Student: The target is a hydrophobin from Trichoderma.

Target sequence: MKMNMKVLILTGILTARAVAYDPCPTENQGVALCCRLVSGEVGVDCGFVVGEIANITLFEEACQEDNAVPRCCQDLVLGFGINCTDPVGLDN

Starting minibinder: SEEEAEEELKMVIRTLAKNGFKNEKEARVLAFVIKIARESKESPDDESRELRRAVRRMLRRKARAAEEAGKEEVAEAYRRMIRML

A model of the two together, with the target as the first chain:
Amino acid sequence: MKMNMKVLILTGILTARAVAYDPCPTENQGVALCCRLVSGEVGVDCGFVVGEIANITLFEEACQEDNAVPRCCQDLVLGFGINCTDPVGLDN
Amino acid sequence: SEEEAEEELKMVIRTLAKNGFKNEKEARVLAFVIKIARESKESPDDESRELRRAVRRMLRRKARAAEEAGKEEVAEAYRRMIRML
């Protein structure tokens, strides 16, 4: 009774895993931003995310460094996020 | 009056369009944001005050950047917007 555990583990790892986090999947709202204030669909004092956003927790942590919250916007213009919505993974 | 404020905003945006904006989208977005911020004055809650404070802070940064670049007309245009909030 001998099982090739190395082959099973590698096969499982390669087949099971690449659920990549896509924070901003909605068309025309695909720009991930950190905004210091949110008012409806507008973000104020926004900037591009610095760092890895491999999940919602990392996205939130990256924005917290600038006292900001994560948003998914159509564009960033003059420091304003335009046509913004919540990223995937926010349950509130 | 609100009509007078709207005319002043148009004049200020036109000044920035000549000297401070890269494109017409910037003019439209700024006008939209200023309008939202001015409308928030009708609501005496903390969120509305926080919105106006945040917008004023951004406009001050832009005015200072324009001053450092020697663009005094642009800087004054931003200062006029701050006074409208």

All structures and binding effects here are computed predictions, not measurements.

The first step changes the binder with E42K, D45S and A54V. Of the old residues, only Ala54 in helix 3 touches the target, at Leu37. What happens?

Tutor: These changes are expected to reduce affinity greatly. Val54 meets target Val44 and Asp45 instead, and binder Arg57 gains a salt bridge to that aspartate. The contacts don't explain the loss. The starting design remains the incumbent, the best so far and the basis for the next step.

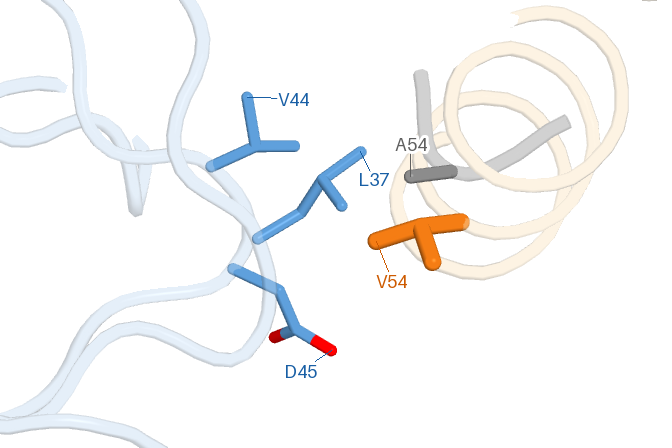
A54V near target Leu37, Val44 and Asp45, with the old side chain gray, the new one orange and target residues blue. These views use one predicted model apiece and draw its polar contacts as dashes; the description keeps to bonds found in a majority of the models.

Student: What about E26Q, F32P and M58H? Glu26 lies against target Val77 and Leu78, Phe32 against target Val42, and Met58 across target Val44, Asp45, Gly79 and Phe80.

Tutor: Expected affinity falls sharply, and no reliable binding arrangement emerges. Proline may disrupt helix 2, while histidine may fit poorly where flexible methionine sat.

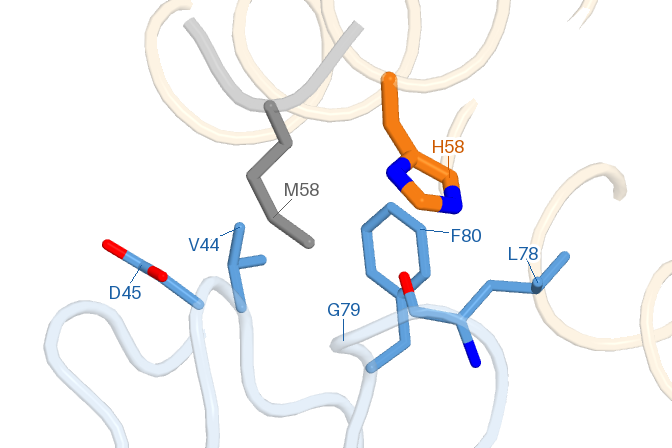
M58H with target Val44, Asp45, Leu78, Gly79 and Phe80.

Student: Next are K25L, R57N and M58N. Lys25 forms a salt bridge with target Asp75 and touches Val77, Arg57 has no steady partner, and Met58 covers the patch around target Phe80.

Tutor: This is expected to reduce affinity. Leu25 only grazes the lysine's partners. Asn58 keeps target Phe80 and hydrogen-bonds to the Leu78 backbone, which probably cannot repay the lost salt bridge and nonpolar coverage.

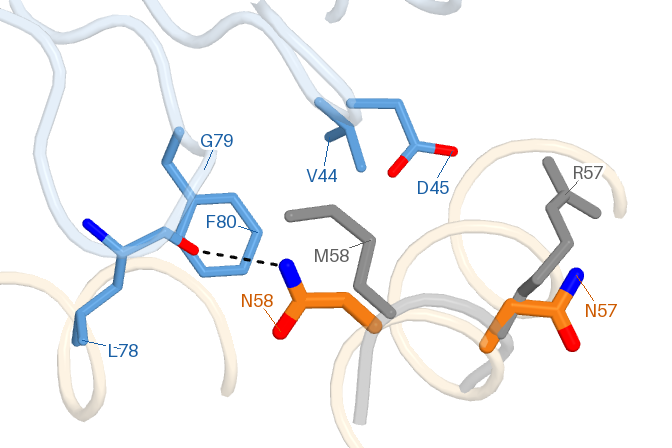
M58N and R57N with target Val44, Asp45, Leu78, Gly79 and Phe80.

Student: And V29F, F32L and V33L, all in helix 2? Val29 touches target Val77, Phe80 and Ile82; Phe32 and Val33 meet target Val42 and Phe80, respectively.

Tutor: A large reduction in affinity is expected. Phe29 and Leu33 keep those partners, but Leu32 loses contact. Other contacts shift, with binder Lys25 and Glu26 leaving target Val77, so the added bulk may displace the helix.

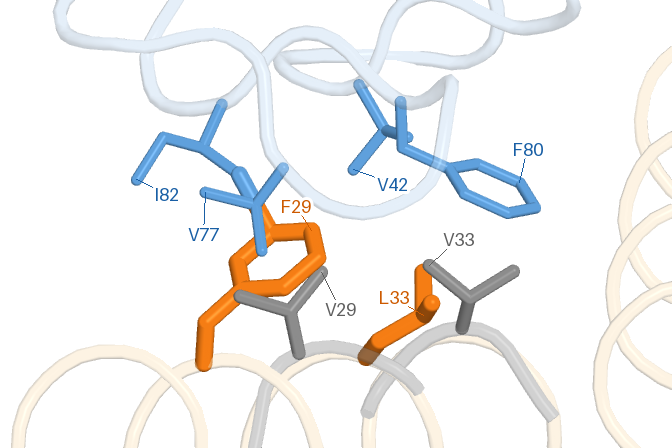
V29F and V33L with target Val42, Val77, Phe80 and Ile82.

Student: How do V33L, S48D and M58P fare? Val33 and Met58 share target Phe80, while Ser48 makes no lasting contact.

Tutor: They are expected to reduce affinity severely, leaving the binder's placement uncertain. Proline lacks the backbone hydrogen-bond donor a helix needs, so it may distort helix 3.

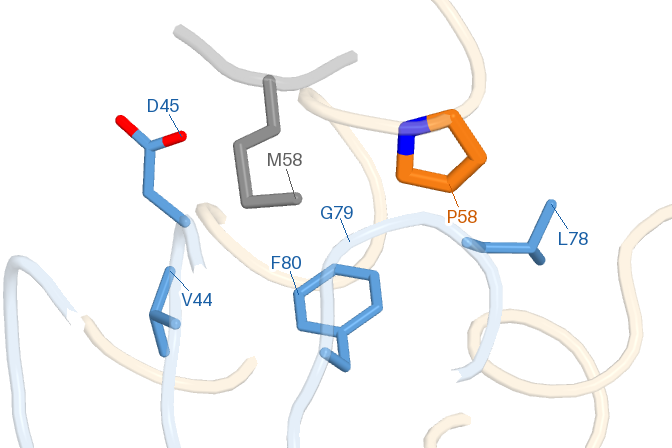
M58P overlaid on the earlier design's pose, with target Val44, Asp45, Leu78, Gly79 and Phe80.

Student: Now K25R, R61P and K62Y. Lys25 pairs with target Asp75 and Arg61 with target Asp45. Lys62 rests on target Leu78 and hydrogen-bonds to its backbone.

Tutor: Affinity is expected to drop. Arg25 keeps the salt bridge, though not target Val77, and Tyr62 preserves both interactions. Pro61 loses its salt bridge and may bend helix 3, making it a plausible cause.

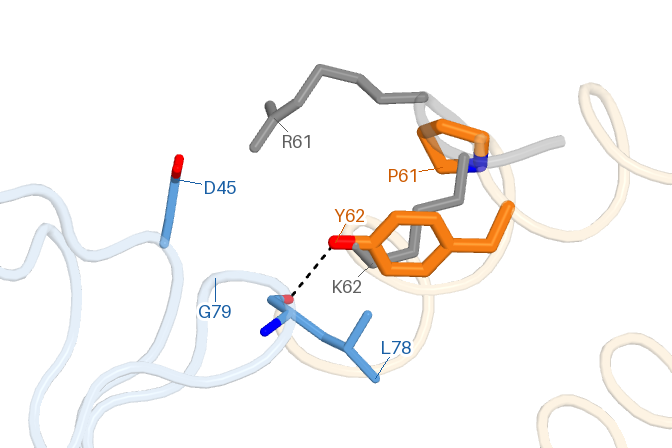
K62Y and R61P with target Asp45, Leu78 and Gly79.

Student: What of K25E, F32W and I36M? Lys25 pairs with target Asp75, and Phe32 sits on target Val42, which binder Ile36 only brushes.

Tutor: Expect much lower affinity. There is no dependable complex to inspect, but Glu25 could repel target Asp75, and tryptophan may be too bulky.

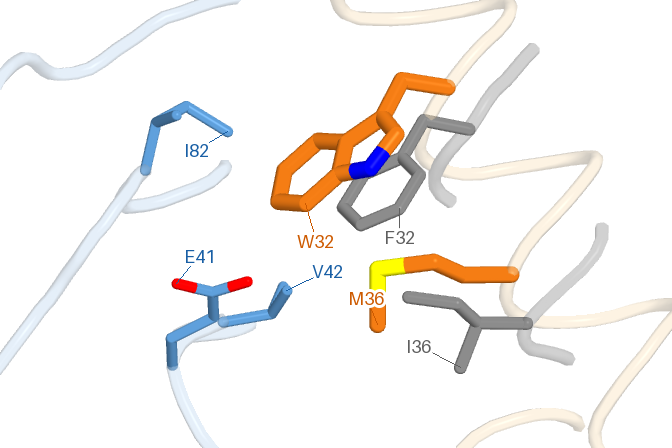
F32W and I36M with target Glu41, Val42 and Ile82.

Student: Then come K25F, M58R and R61Y, replacing the partners of target Asp75, the Phe80 patch and Asp45.

Tutor: Together they are expected to reduce affinity steeply, with no clear docking position. Aromatic rings cannot make the two salt bridges, and Arg58 would bring charge to a largely nonpolar patch; both may contribute.

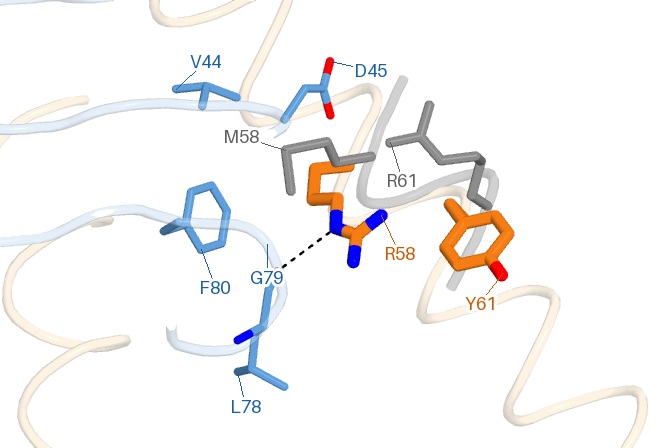
M58R and R61Y with target Val44, Asp45, Leu78, Gly79 and Phe80.

Student: How about E26R, L51M and K62F? Glu26 touches target Val77 and Leu78, Leu51 touches target Leu37 and Ser39, and Lys62 holds target Leu78.

Tutor: Reduced affinity is expected. All three keep their neighbors, but Phe62 cannot make lysine's hydrogen bond, and binder Ala54 leaves target Leu37. Either loss might matter.

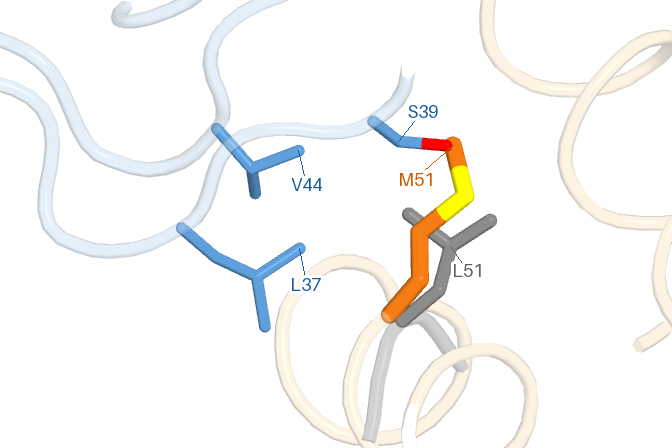
L51M with target Leu37, Ser39 and Val44.

Student: Next are F21L, I36M and A54V. Phe21, in a loop, grazes target Leu78, Ile36 grazes target Val42, and Ala54 rests on target Leu37.

Tutor: This step is expected to enhance affinity and gives the new incumbent. Leu21 settles against target Leu78, Met36 reaches target Ser39 and Val42, and Val54 spans target Leu37 and Val44, although binder Met58 loses the latter. Fuller nonpolar packing probably helps. I36M and A54V both appeared in losing steps, so the accompanying changes matter.

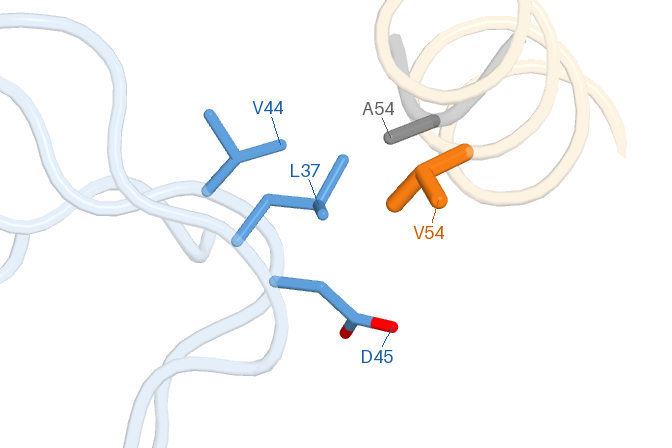
A54V with target Leu37, Val44 and Asp45.

Student: On that incumbent, what do E26D, V29L and M58R do? Glu26 touches target Val77 and Leu78, Val29 sits by target Phe80, and Met58 covers target Asp45, Gly79 and Phe80.

Tutor: They are expected to reduce affinity heavily, and the binder finds no convincing position. Leucine may crowd valine's space, and arginine again seems a poor substitute for methionine.

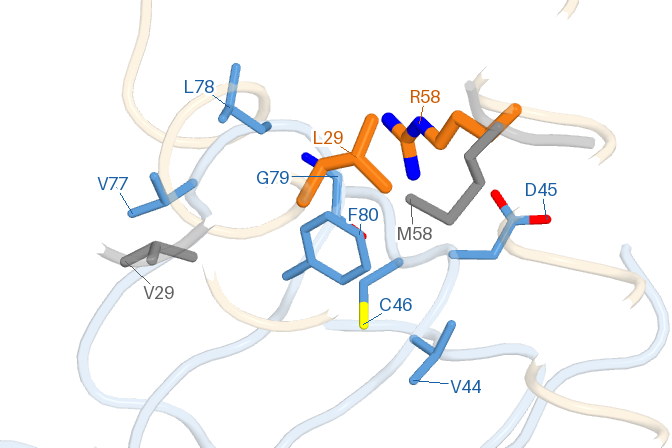
M58R and V29L overlaid on the earlier design's pose, with target residues including Asp45, Val77 and Phe80.

Student: And E50K, V54G and K62L? Glu50 touches target Leu37, Val54 spans target Leu37 and Val44, and Lys62 holds target Leu78.

Tutor: Expected affinity is about unchanged, so the incumbent stays. All three new residues merely skim the target. However, binder Arg57 no longer sits near target Arg36, and relief of that repulsion might offset the lost packing.

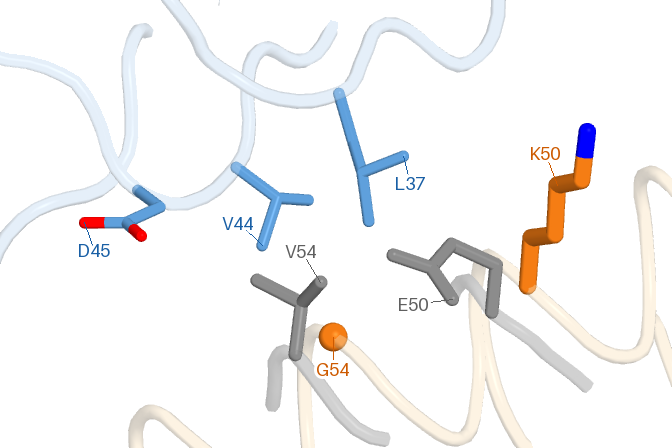
V54G and E50K with target Leu37, Val44 and Asp45.

Student: Now L30I, E50N and R57W. Leu30 touches target Leu78, Glu50 touches target Leu37, and Arg57 pairs with target Asp45 while lying near Arg36.

Tutor: A steep fall in affinity is expected, with no trustworthy bound structure. Tryptophan would remove the repulsion but also the salt bridge, and branched isoleucine may fit helix 2 less well.

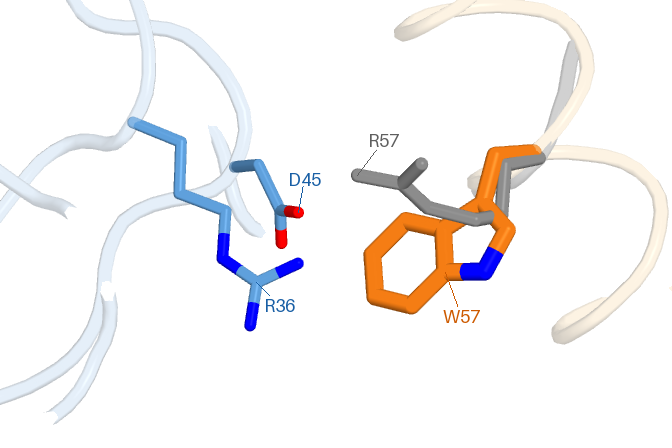
R57W overlaid on the earlier design's pose, with target Arg36 and Asp45.

Student: What about E26V, V29E and V33N? Between them, the old residues cover target Val77, Leu78, Phe80 and Ile82.

Tutor: These are expected to reduce affinity drastically. The binding geometry is unresolved, but burying charged Glu29 and polar Asn33 against that oily surface is probably costly.

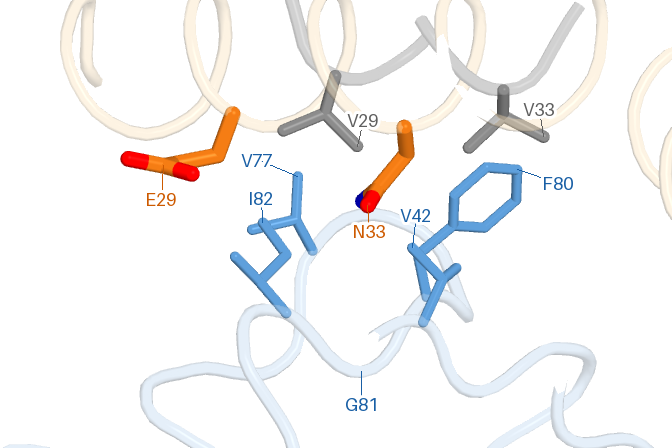
V29E and V33N with target Val42, Val77, Phe80, Gly81 and Ile82.

Student: Then come K62F, E72P and M81L. Lys62 contacts target Leu78 and its backbone, while binder Glu72 and Met81, in helix 4, have no steady target partners.

Tutor: Enhanced affinity is expected, and all three enter the incumbent. Phe62 lies against target Leu78 without the hydrogen bond, and binder Leu30 loses that leucine. The ring may suit this nonpolar neighbor, but K62F also appeared in a losing step. Pro72 and Leu81, still out of contact, could act through the fold.

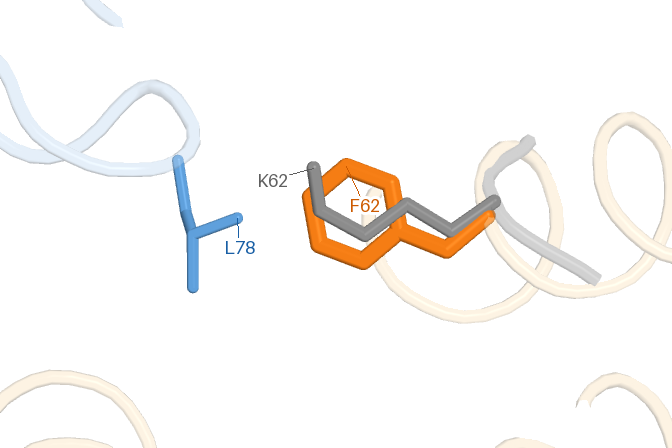
K62F with target Leu78.

Student: How do S1D, K10R and F62L fare? Of the old residues, only Phe62 touches the target, at Leu78.

Tutor: They are expected to reduce affinity. None of the new residues makes steady contact, suggesting that the ring's reach matters, although the other changes could contribute.

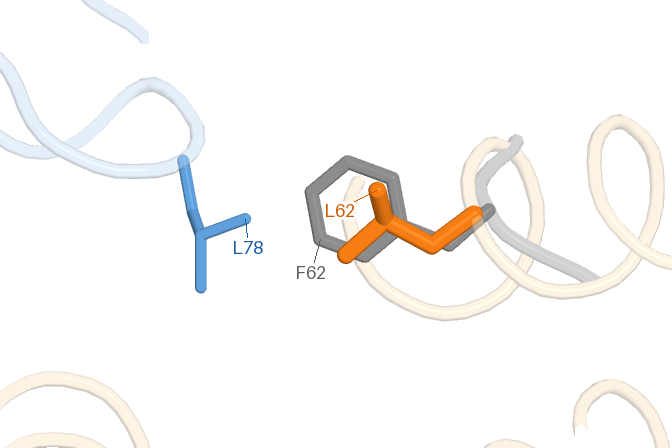
F62L with target Leu78.

Student: And K25S, L51N and V54A? Lys25 pairs with target Asp75, Leu51 now only skims target Leu37, Ser39 and Val44, and Val54 touches target Leu37, Val44 and Asp45.

Tutor: Affinity is expected to fall greatly. Asn51 gains a hydrogen bond to target Ser39, but Ser25 loses contact and Ala54 keeps only target Leu37. Since an earlier step tolerated Gly54, the missing salt bridge seems a likelier cause than the smaller alanine.

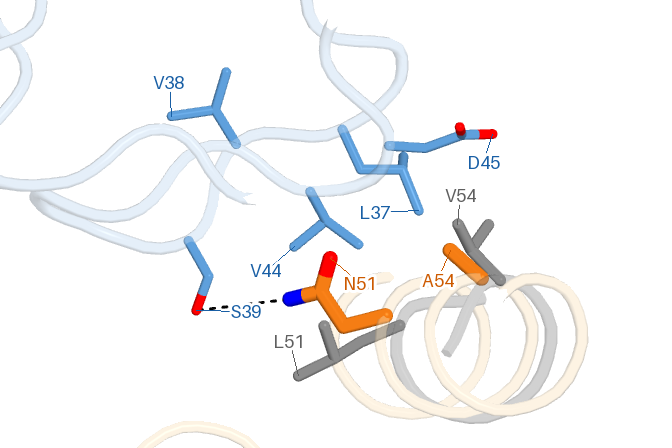
L51N and V54A with target Leu37, Val38, Ser39, Val44 and Asp45.

Student: Which design comes out best overall?

Tutor: The incumbent carrying F21L, I36M, A54V, K62F, E72P and M81L: SEEEAEEELKMVIRTLAKNGLKNEKEARVLAFVIKMARESKESPDDESRELRRVVRRMLRRFARAAEEAGKPEVAEAYRRLIRML

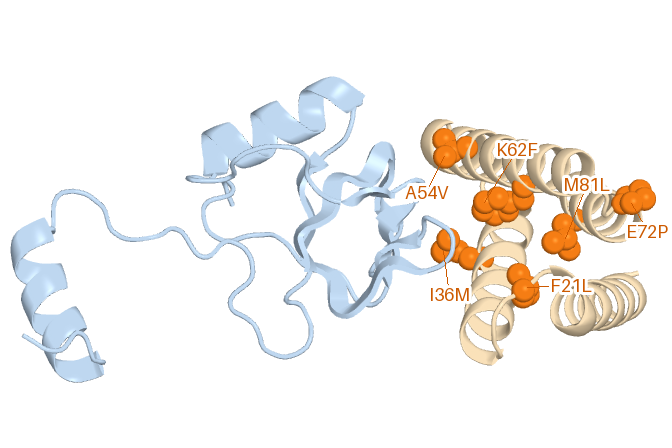
The final complex, with the target pale blue, the binder pale orange and side chains that differ from the start as orange spheres.

Student: What does this target want from a binder?

Tutor: The predictions favor closely fitted nonpolar packing supported by salt bridges, though every step bundles changes, so individual roles are inferred. Compact Val29 and Val33 and flexible Met58 cover the target's Phe80 patch. Phe32 and Met36 meet target Val42, Val54 spans target Leu37 and Val44, and Leu21, Glu26 and Phe62 contact target Leu78. Positive side chains suit the target's aspartates, with binder Lys25 facing Asp75, and binder Arg57 and Arg61 facing Asp45.

The predictions disfavor combinations that replace binder Lys25 or Met58, make positions 29 and 33 bulkier or polar, or put proline in the two contacting helices.